The target was the preprotein translocase subunit SecB from Sphaerisporangium, possibly a single domain of it. Its site comprised the edge and face of a β-sheet, with neighbouring helices and loops.

Target sequence: MTTGKEPPGAVDALVERISDRVELQDITPVAFSAERLKPGDGVELKMALASAAATADGSLSYKFDLTGRVLDGDDESIVTFSVSMVVTYVPRDPDHEALTEDTSALKVFGEQVAWVEVYPYLREAVQAVLGRLRIHAFQLPMLRPASGLEADVTG

The starting design, a 68-residue minibinder: MIDLEFVEDDDGYDLMAEAGNMVMDAKTQKLIFVEPKSEEEKKELEEAMKKTKKEFREELKKLREEKQ

This is the structural model for those sequences.
């Protein structure tokens, strides 16, 4: 069984229904910022991802905000940065009725589709802002197909 | 006909629930998702969630006003 709520087939069907009704319109950069706090090359990158979803006027949008720090060997921040993007889906057929999927389906669609689509853009943006600050120590990976948002977890 | 609908959970952010911290060591080049380990990291994640929700609400409100 799944994680105790819905069978896997039911979740896949909800995602497919949304995917059949909408198409990706745009991945819009909203904001980029970066600041070098002190000299150094960095030994560790820490990031936090926050996201939200909404529907409006038949469209489905997801906002992804990535904030991060580059740390030196003394665990002090030498660079801070943020990247914000919005992914927007529109109806494939404007004459069809609006999306009526509940929030759990929209959450799964965000995790399995929108995140997968936005990640390469977030990856490129992070590498660009770090490169402009002469931080070259980090090459972000490609997203693994099976894990979505859940990669290897270490405590 | 397209209905205007604002879909928002109690916190907006919970819709994406899987947000979290990621760490990469320059030597290994592995990006790993981690649980926040300190009260400061927990607070930072909470503030990021609140900021994202607030900004998204404002962005959506602005778009509706422009369409009017």
């Amino acid at each position: 069984m799944t994680t105790g709520k819905e069978p896997p087939g039911a979740v896949d069907a909800l995602v497919e229904r949304i995917s059949d009704r909408v198409e990706l319109q745009d991945i819009t950069p909203v904001a980029f910022s970066a600041e070098r706090l002190k000299p150094g090359d960095g030994v560790e990158l820490k990031m936090a991802l926050a996201s939200a979803a909404a529907t409006a006027d038949g469209s489905l949008s997801y906002k992804f905000d990535l904030t991060g720090r580059v740390l030196d060997g003394d665990d002090e921040s030498i660079v801070t940065f943020s990247v914000s993007m919005v992914v927007t889906y529109v109806p494939r057929d404007p004459d069809h009725e609006a999306l009526t999927e509940d929030t759990s389906a929209l959450k799964v669609f965000g995790e399995q589709v929108a995140w997968v689509e936005v990640y390469p853009y977030l990856r490129e943006a992070v590498q660009a802002v770090l490169g402009r600050l002469r931080i070259h120590a980090f090459q972000l990976p490609m997203l693994r197909p099976a894990s979505g948002l859940e990669a290897d977890v270490t405590g | 006909m397209i209905d205007l609908e604002f879909v928002e959970d109690d916190d907006g952010y919970d819709l994406m629930a899987e947000a979290g911290n990621m760490v990469m060591d320059a030597k290994t080049q592995k990006l790993i998702f981690v649980e926040p380990k300190s009260e400061e990291e927990k607070k930072e994640l909470e503030e990021a969630m609140k900021k994202t929700k607030k900004e998204f609400r404002e962005e959506l409100k602005k778009l509706r006003e422009e369409k009017q």

The binder's second strand paired with the target's sheet edge, and its helix lay across the sheet face. All structures and effects described here were computed by prediction, not measured.

The first variant combined Asp3Gln, Gln29Met, Glu44Ile and Glu55Gln. Binder Asp3 had grazed target Ala98, Gln29 had hydrogen-bonded to the backbone of target Ala137 and Gln139, and Glu44 had no steady partner. Glu55 had formed a salt bridge with target Lys63, near target Asp65. With these mutations in place, predicted binding was weaker than for the starting design, which remained the incumbent. No reliable pose emerged. Methionine cannot replace glutamine's hydrogen bonds, which may have mattered, but no mutation could be singled out.

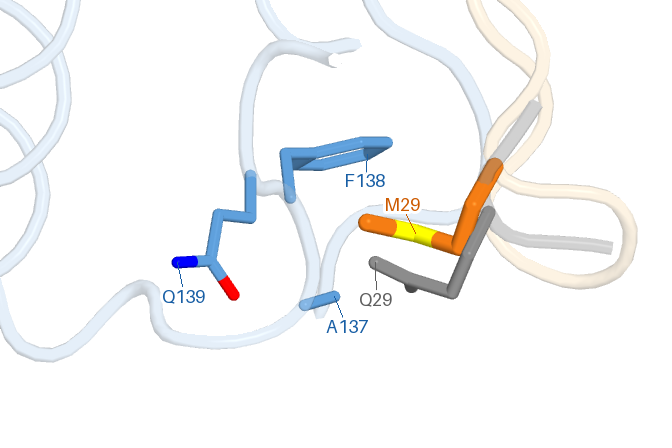
Gln29Met beside target Ala137, Phe138 and Gln139, with the old side chain gray, the new one orange and target residues blue. These views use one predicted model apiece and draw its polar contacts as dashes; the description keeps to bonds found in a majority of the models.

Next came Ala17Trp, Ile32Gln, Val34Leu and Lys37Tyr, all at positions without lasting target contact. Against the incumbent, this variant lost on predicted affinity. Trp17 made a backbone hydrogen bond with target Ser51 and pressed against Phe64, Gly110 and Glu111, but the pose shifted, and binder Glu41 lost its salt bridge to target Lys46. The rearrangement may have cost more than the new contacts repaid.

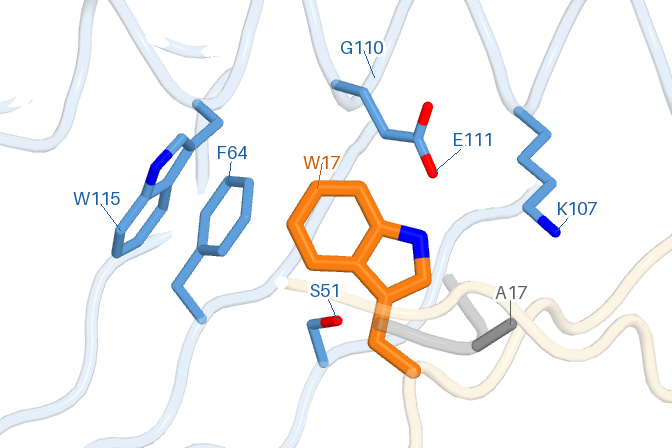
Ala17Trp among target Ser51, Phe64, Gly110 and Glu111.

Glu44Ser alone changed a binder helix residue with no steady partner. With it in place, modelled binding stayed level. Serine also went unpartnered, and the bridge from binder Glu41 to target Lys46 disappeared, suggesting that this pair contributed little.

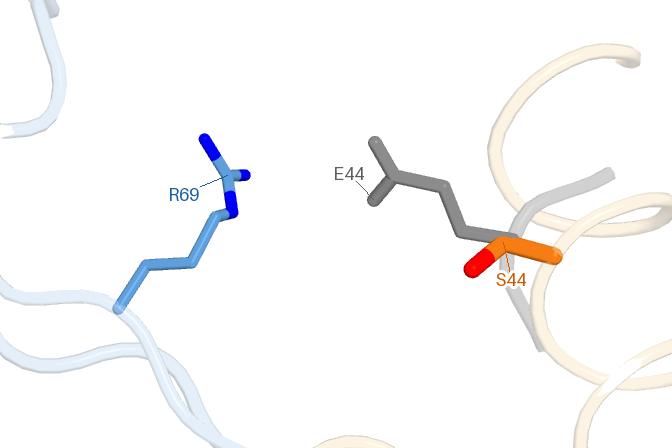
Glu44Ser near target Arg69.

Tyr13Lys replaced a loop residue that had not engaged the target. Predicted binding was about the same as for the incumbent. Lysine found no partner either, which probably explained the indifference.

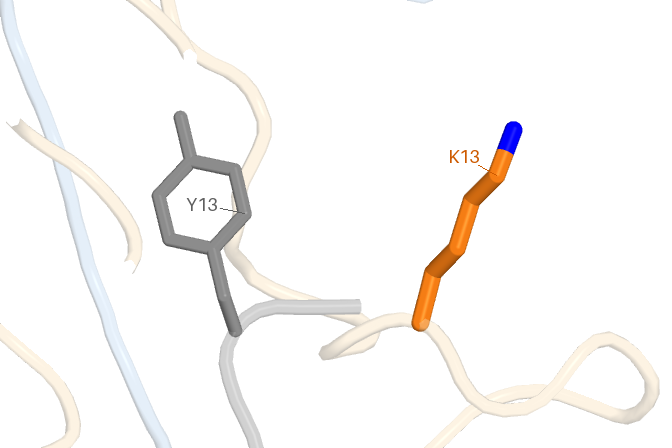
Tyr13Lys, with the old binder laid onto the new pose and no target residue close enough to draw.

Ile2Lys, Leu4Glu, Ala48Glu and Thr52Ser came together. Binder Ile2 had been free, Leu4 had rested on target Ala56, and Ala48 had brushed target Ala50. Thr52 had nestled among target Ala50, Ser51, Lys63 and Asp65, hydrogen-bonding to the last. The variant lost to the incumbent on computed affinity. Ser52 kept the hydrogen bond but not the packing, Lys2 and Glu4 held nothing, and Glu48 only skimmed the sheet. Losing threonine's methyl group was one plausible cause, though it was not isolated.

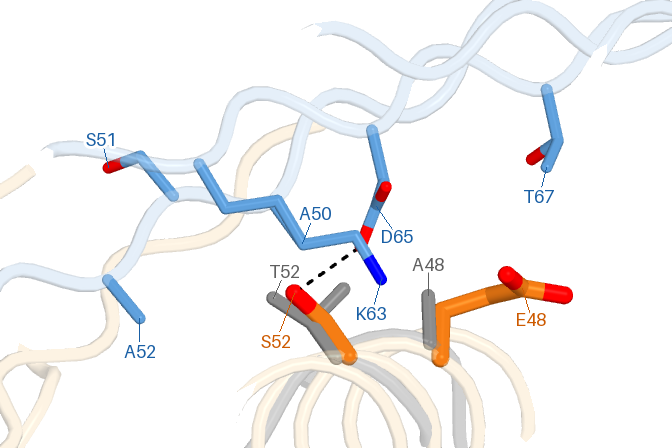
Thr52Ser and Ala48Glu over target Ala50, Lys63, Asp65 and Thr67.

Leu4Arg changed only the loop leucine that lay against target Ala56. Predicted binding rose, and this variant became the incumbent. Arg4 made just a glancing contact with target Thr103, so the contacts did not explain the gain.

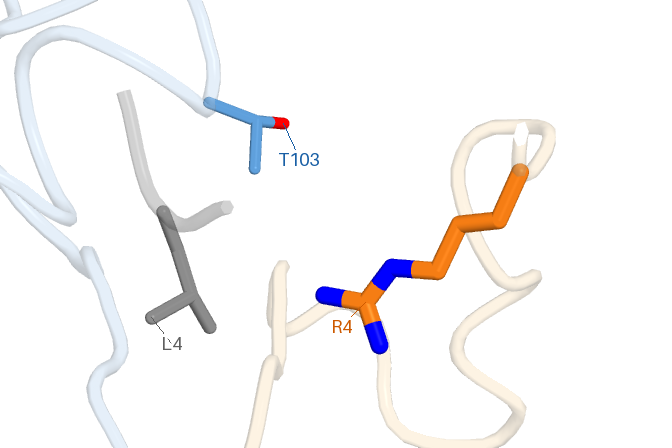
Leu4Arg near target Thr103, with the old binder laid onto the new pose.

Val23Leu lengthened a strand residue that leaned on target Glu44. With it in place, modelled binding was about the same as for the incumbent. Leucine also reached target Lys46, while binder Met22 lost touch with target Leu49, perhaps an even trade.

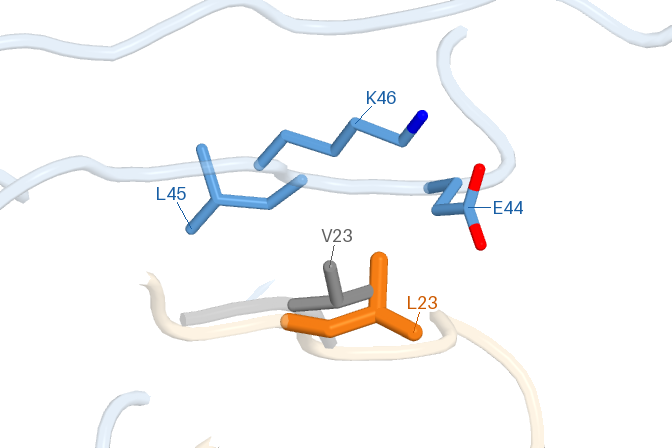
Val23Leu alongside target Glu44, Leu45 and Lys46.

Another variant carried Glu18Thr, Ala26Glu, Lys30Pro and Leu31Glu. Binder Glu18 had bonded to the backbone of target Ser51 and formed a salt bridge with Lys107, close to the like-charged Glu111. Binder Ala26 had bonded to the backbone of target Val43 and packed against it and Phe138. Binder Lys30 had been free, and Leu31 had covered target Met47 and Pro141. Against the incumbent, the variant lost heavily on predicted affinity. The pose shifted: Thr18 merely grazed target Leu49, Pro30 met target Pro141, and Glu26 and Glu31 lost their hold. Putting charges against nonpolar surfaces and losing backbone bonds at two points along the pairing probably both hurt, though their shares were unknown.

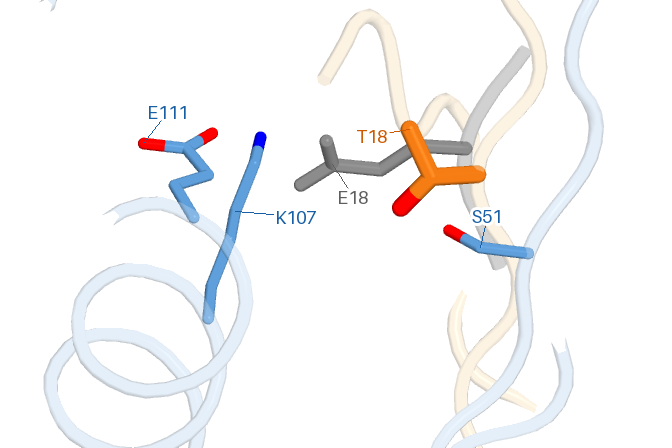
Glu18Thr with target Ser51, Lys107 and Glu111.

Phe33Asp exchanged a ring that lay on target Leu149 for a short acid. With it in place, computed binding stayed level. Aspartate made no lasting contact, so the ring's packing appeared dispensable in this design.

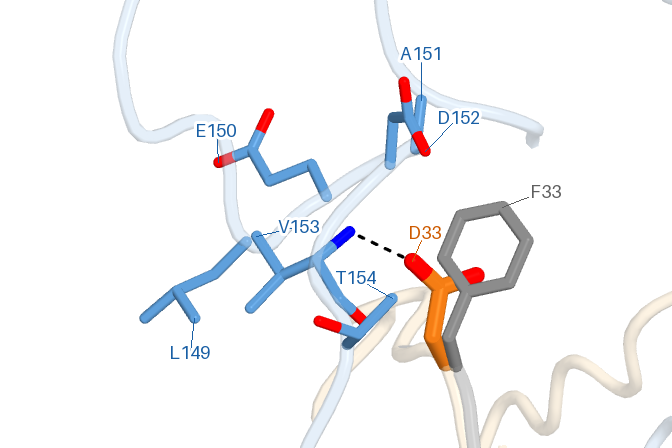
Phe33Asp beside the target stretch from Leu149 to Thr154.

Ala48Leu enlarged a binder helix residue that had scarcely reached target Ala50. Predicted binding was about the same as for the incumbent. Leucine settled onto the target's Ala48 and Ala50, but covering these small side chains apparently added little.

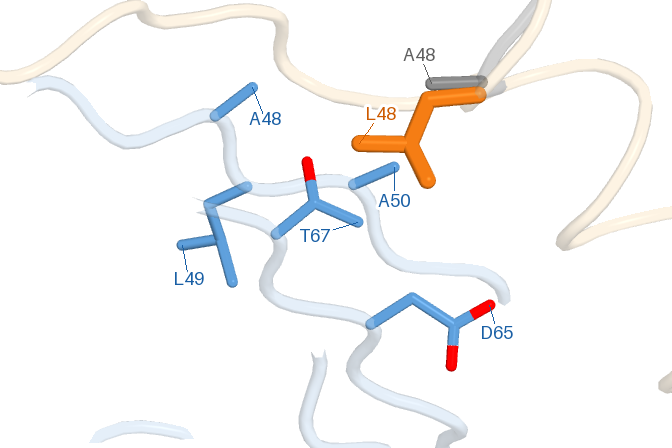
Binder Ala48Leu over target Ala48, Ala50, Asp65 and Thr67.

Glu18Trp replaced the strand glutamate that bonded to the backbone of target Ser51 and sat between an attractive Lys107 and a repulsive Glu111. The variant won on predicted affinity and became the incumbent. Trp18 kept the backbone bond and spread across target Ser51, Ala52, Ala53, Tyr62, Lys107 and Glu111. A broad ring filling the space between strand and helix, together with relief of the repulsion, probably outweighed the lost salt bridge.

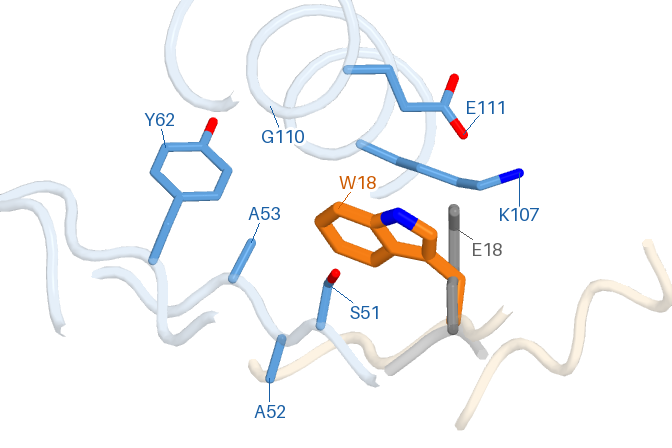
Glu18Trp among target Ser51, Ala53, Tyr62, Lys107 and Glu111.

Asn21Phe altered a strand residue in faint contact with target Met47 and Ala48. With it in place, modelled binding rose, and the mutation was carried forward. Phe21 lay against target Lys46 and Ala48, while neighbouring binder Met22 gained contacts with target Leu49 and Trp115. The ring likely suited the alanine and the hydrocarbon stem of the lysine, and may have helped seat the strand.

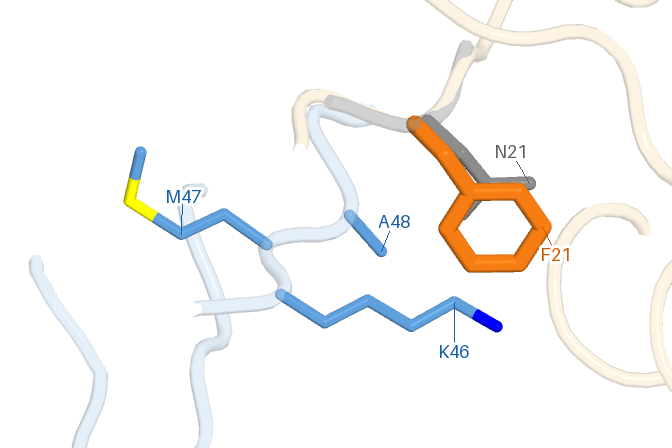
Asn21Phe beside target Lys46, Met47 and Ala48.

Arg4Gly, Met16Lys, Ile32Val and Glu55Ala followed as a set. Binder Arg4 by then had no steady partner, and Ile32 only brushed target Val153. Met16 bonded to the backbone of target Ala53 and touched Thr103 and Lys107, while binder Glu55 bridged to target Lys63 near Asp65. Predicted binding was about the same as for the incumbent. Lys16 reproduced methionine's contacts, presumably through its backbone and similarly long side chain. Gly4 and Val32 were free, and Ala55 hardly reached target Lys63. Losing an attraction and a repulsion together may have balanced out.

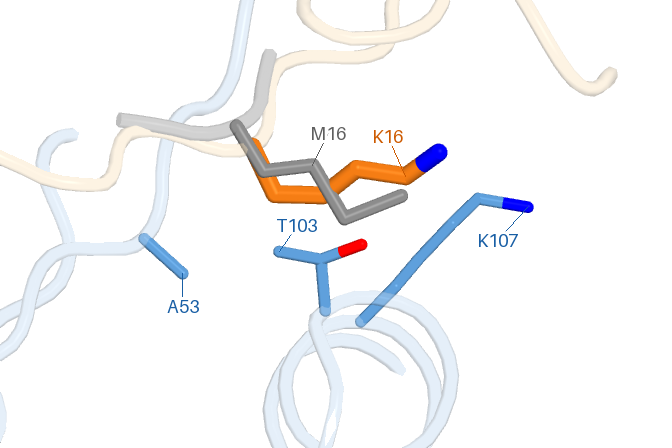
Met16Lys with target Ala53, Thr103 and Lys107.

The next variant joined Asp14Lys, Gly20Ser, Met22Leu and Glu59Tyr. Binder Asp14 had skimmed target residues Ala53 to Thr55. Gly20 and Met22 had made backbone bonds with target Leu49 and Met47 respectively, with Met22 also nestled against target Met47, Leu49 and Trp115. Binder Glu59 had formed a salt bridge with target Lys63. This variant won on computed affinity and took over as the incumbent. Lys14 added a backbone bond to target Thr55 and a salt bridge to Glu101, and binder Tyr59 lay on target Val30 and Val86. Ser20 and Leu22 kept their predecessors' contacts, while binder Arg4 gained hydrogen bonds to target Thr103 and Ser104. Longer strand pairing, complementary charge and new nonpolar packing were all plausible contributors.

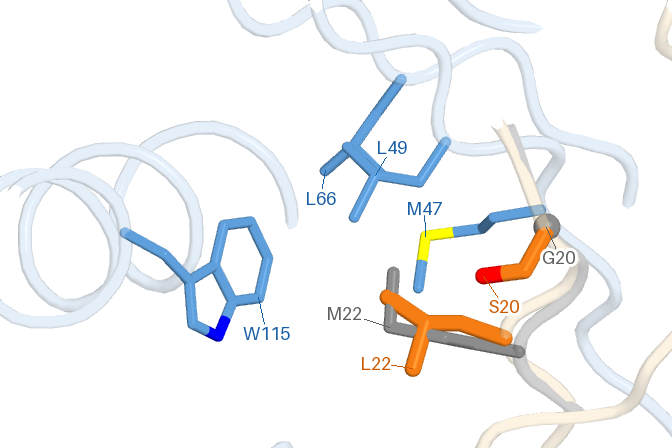
Met22Leu and Gly20Ser near target Met47, Leu49, Leu66 and Trp115.

Phe56Leu trimmed a helix residue that covered target Ala52 to Ala54, Ser61 to Lys63, and Val86. With it in place, predicted binding stayed level. Leucine reached the same residues, suggesting that this patch did not require an aromatic ring.

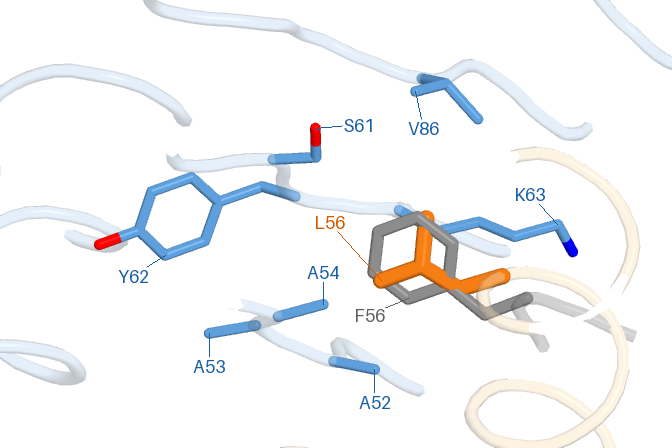
Phe56Leu over target Ala52, Ala54, Ser61, Lys63 and Val86.

Phe6Pro changed a loop residue lying against target Thr55, Glu101, Thr103 and Leu106. Modelled binding was about the same as for the incumbent. Proline retained only the Thr103 contact, and binder Arg4 lost its hydrogen bonds, while binder Asp3 gained a salt bridge to target Lys107. The loop seemed able to trade one set of contacts for another.

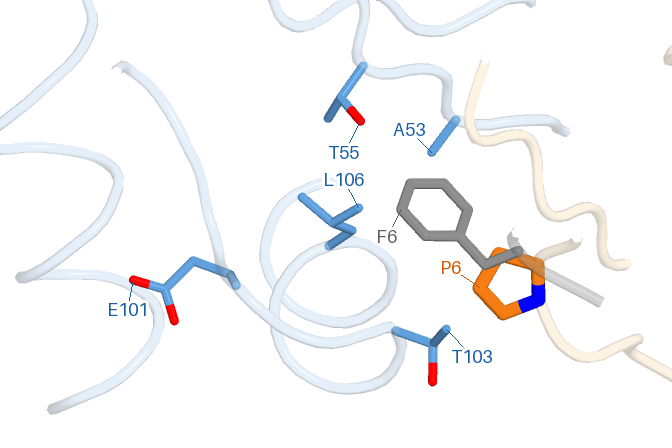
Phe6Pro beside target Thr55, Glu101, Thr103 and Leu106.

Trp18Glu put glutamate back where the ring touched target Ser51 to Ala53, Tyr62 and Lys107. Against the incumbent, the variant lost on predicted affinity. Glu18 kept the backbone bond and regained the salt bridge with target Lys107, but gave up the packing and again sat near target Glu111. This supported the inference that bulk served the position better than negative charge.

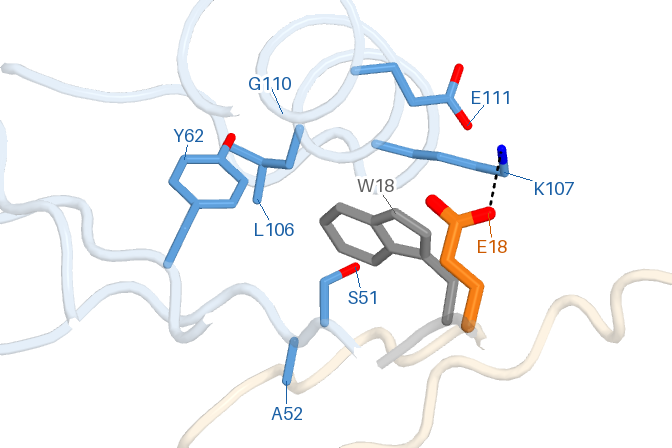
Trp18Glu among target Ser51, Tyr62, Lys107 and Glu111.

Leu22Met restored methionine where leucine bonded to the backbone of target Met47 and touched Met47, Leu49 and Trp115. With it in place, computed binding stayed level. Methionine made the same contacts, so Met22Leu was unlikely to have driven the gain of the variant that introduced it.

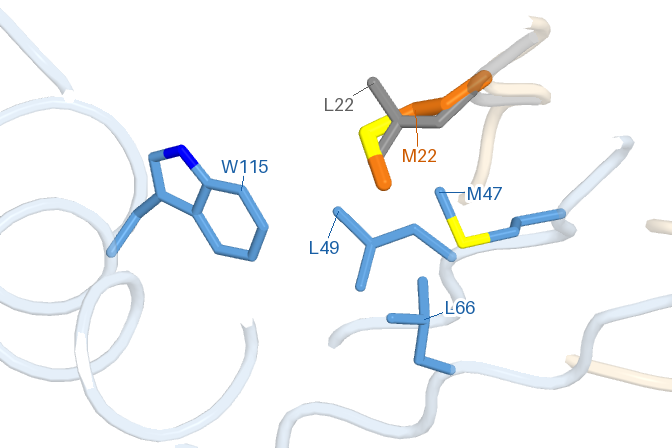
Leu22Met against target Met47, Leu49, Leu66 and Trp115.

The best design overall carried Leu4Arg, Asp14Lys, Glu18Trp, Gly20Ser, Asn21Phe, Met22Leu and Glu59Tyr. Its predicted binding was far stronger than that of the starting design, and its interface was modelled with confidence.

Final sequence: MIDREFVEDDDGYKLMAWASFLVMDAKTQKLIFVEPKSEEEKKELEEAMKKTKKEFREYLKKLREEKQ

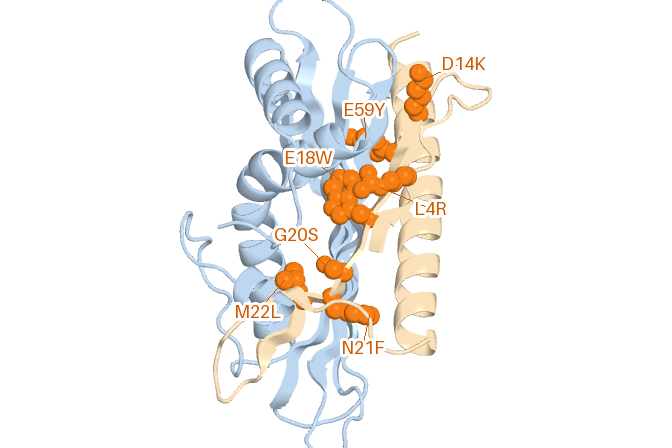
The whole final complex, with the target pale blue, the binder pale orange and side chains that differ from the start as orange spheres.

The predictions favored a binder strand and adjoining loop, positions 14 to 26, paired backbone to backbone with the target from Thr55 to Val43. The clearest side-chain preferences were tryptophan at binder position 18, between the target's strand and helix, and phenylalanine at 21, over target Lys46 and Ala48. Leucine and methionine served equally at 22. On the binder helix, position 56 accepted either phenylalanine or leucine against the sheet face. Lysine at 14 facing target Glu101 and tyrosine at 59 over target Val30 and Val86 were favored only as part of a group. Arginine at 4 helped for no evident reason, and was later replaced without net cost in a combined variant.

The models were largely indifferent to the single mutations tried at binder positions 6, 13, 23, 33, 44 and 48. They disfavored glutamate relative to tryptophan at 18. On the less certain evidence of combined mutations, they also favored keeping binder Gln29 and Thr52, leaving position 17 small, and above all avoiding acidic residues at 26 and 31, where the target presented the nonpolar Val43, Phe138 and Pro141.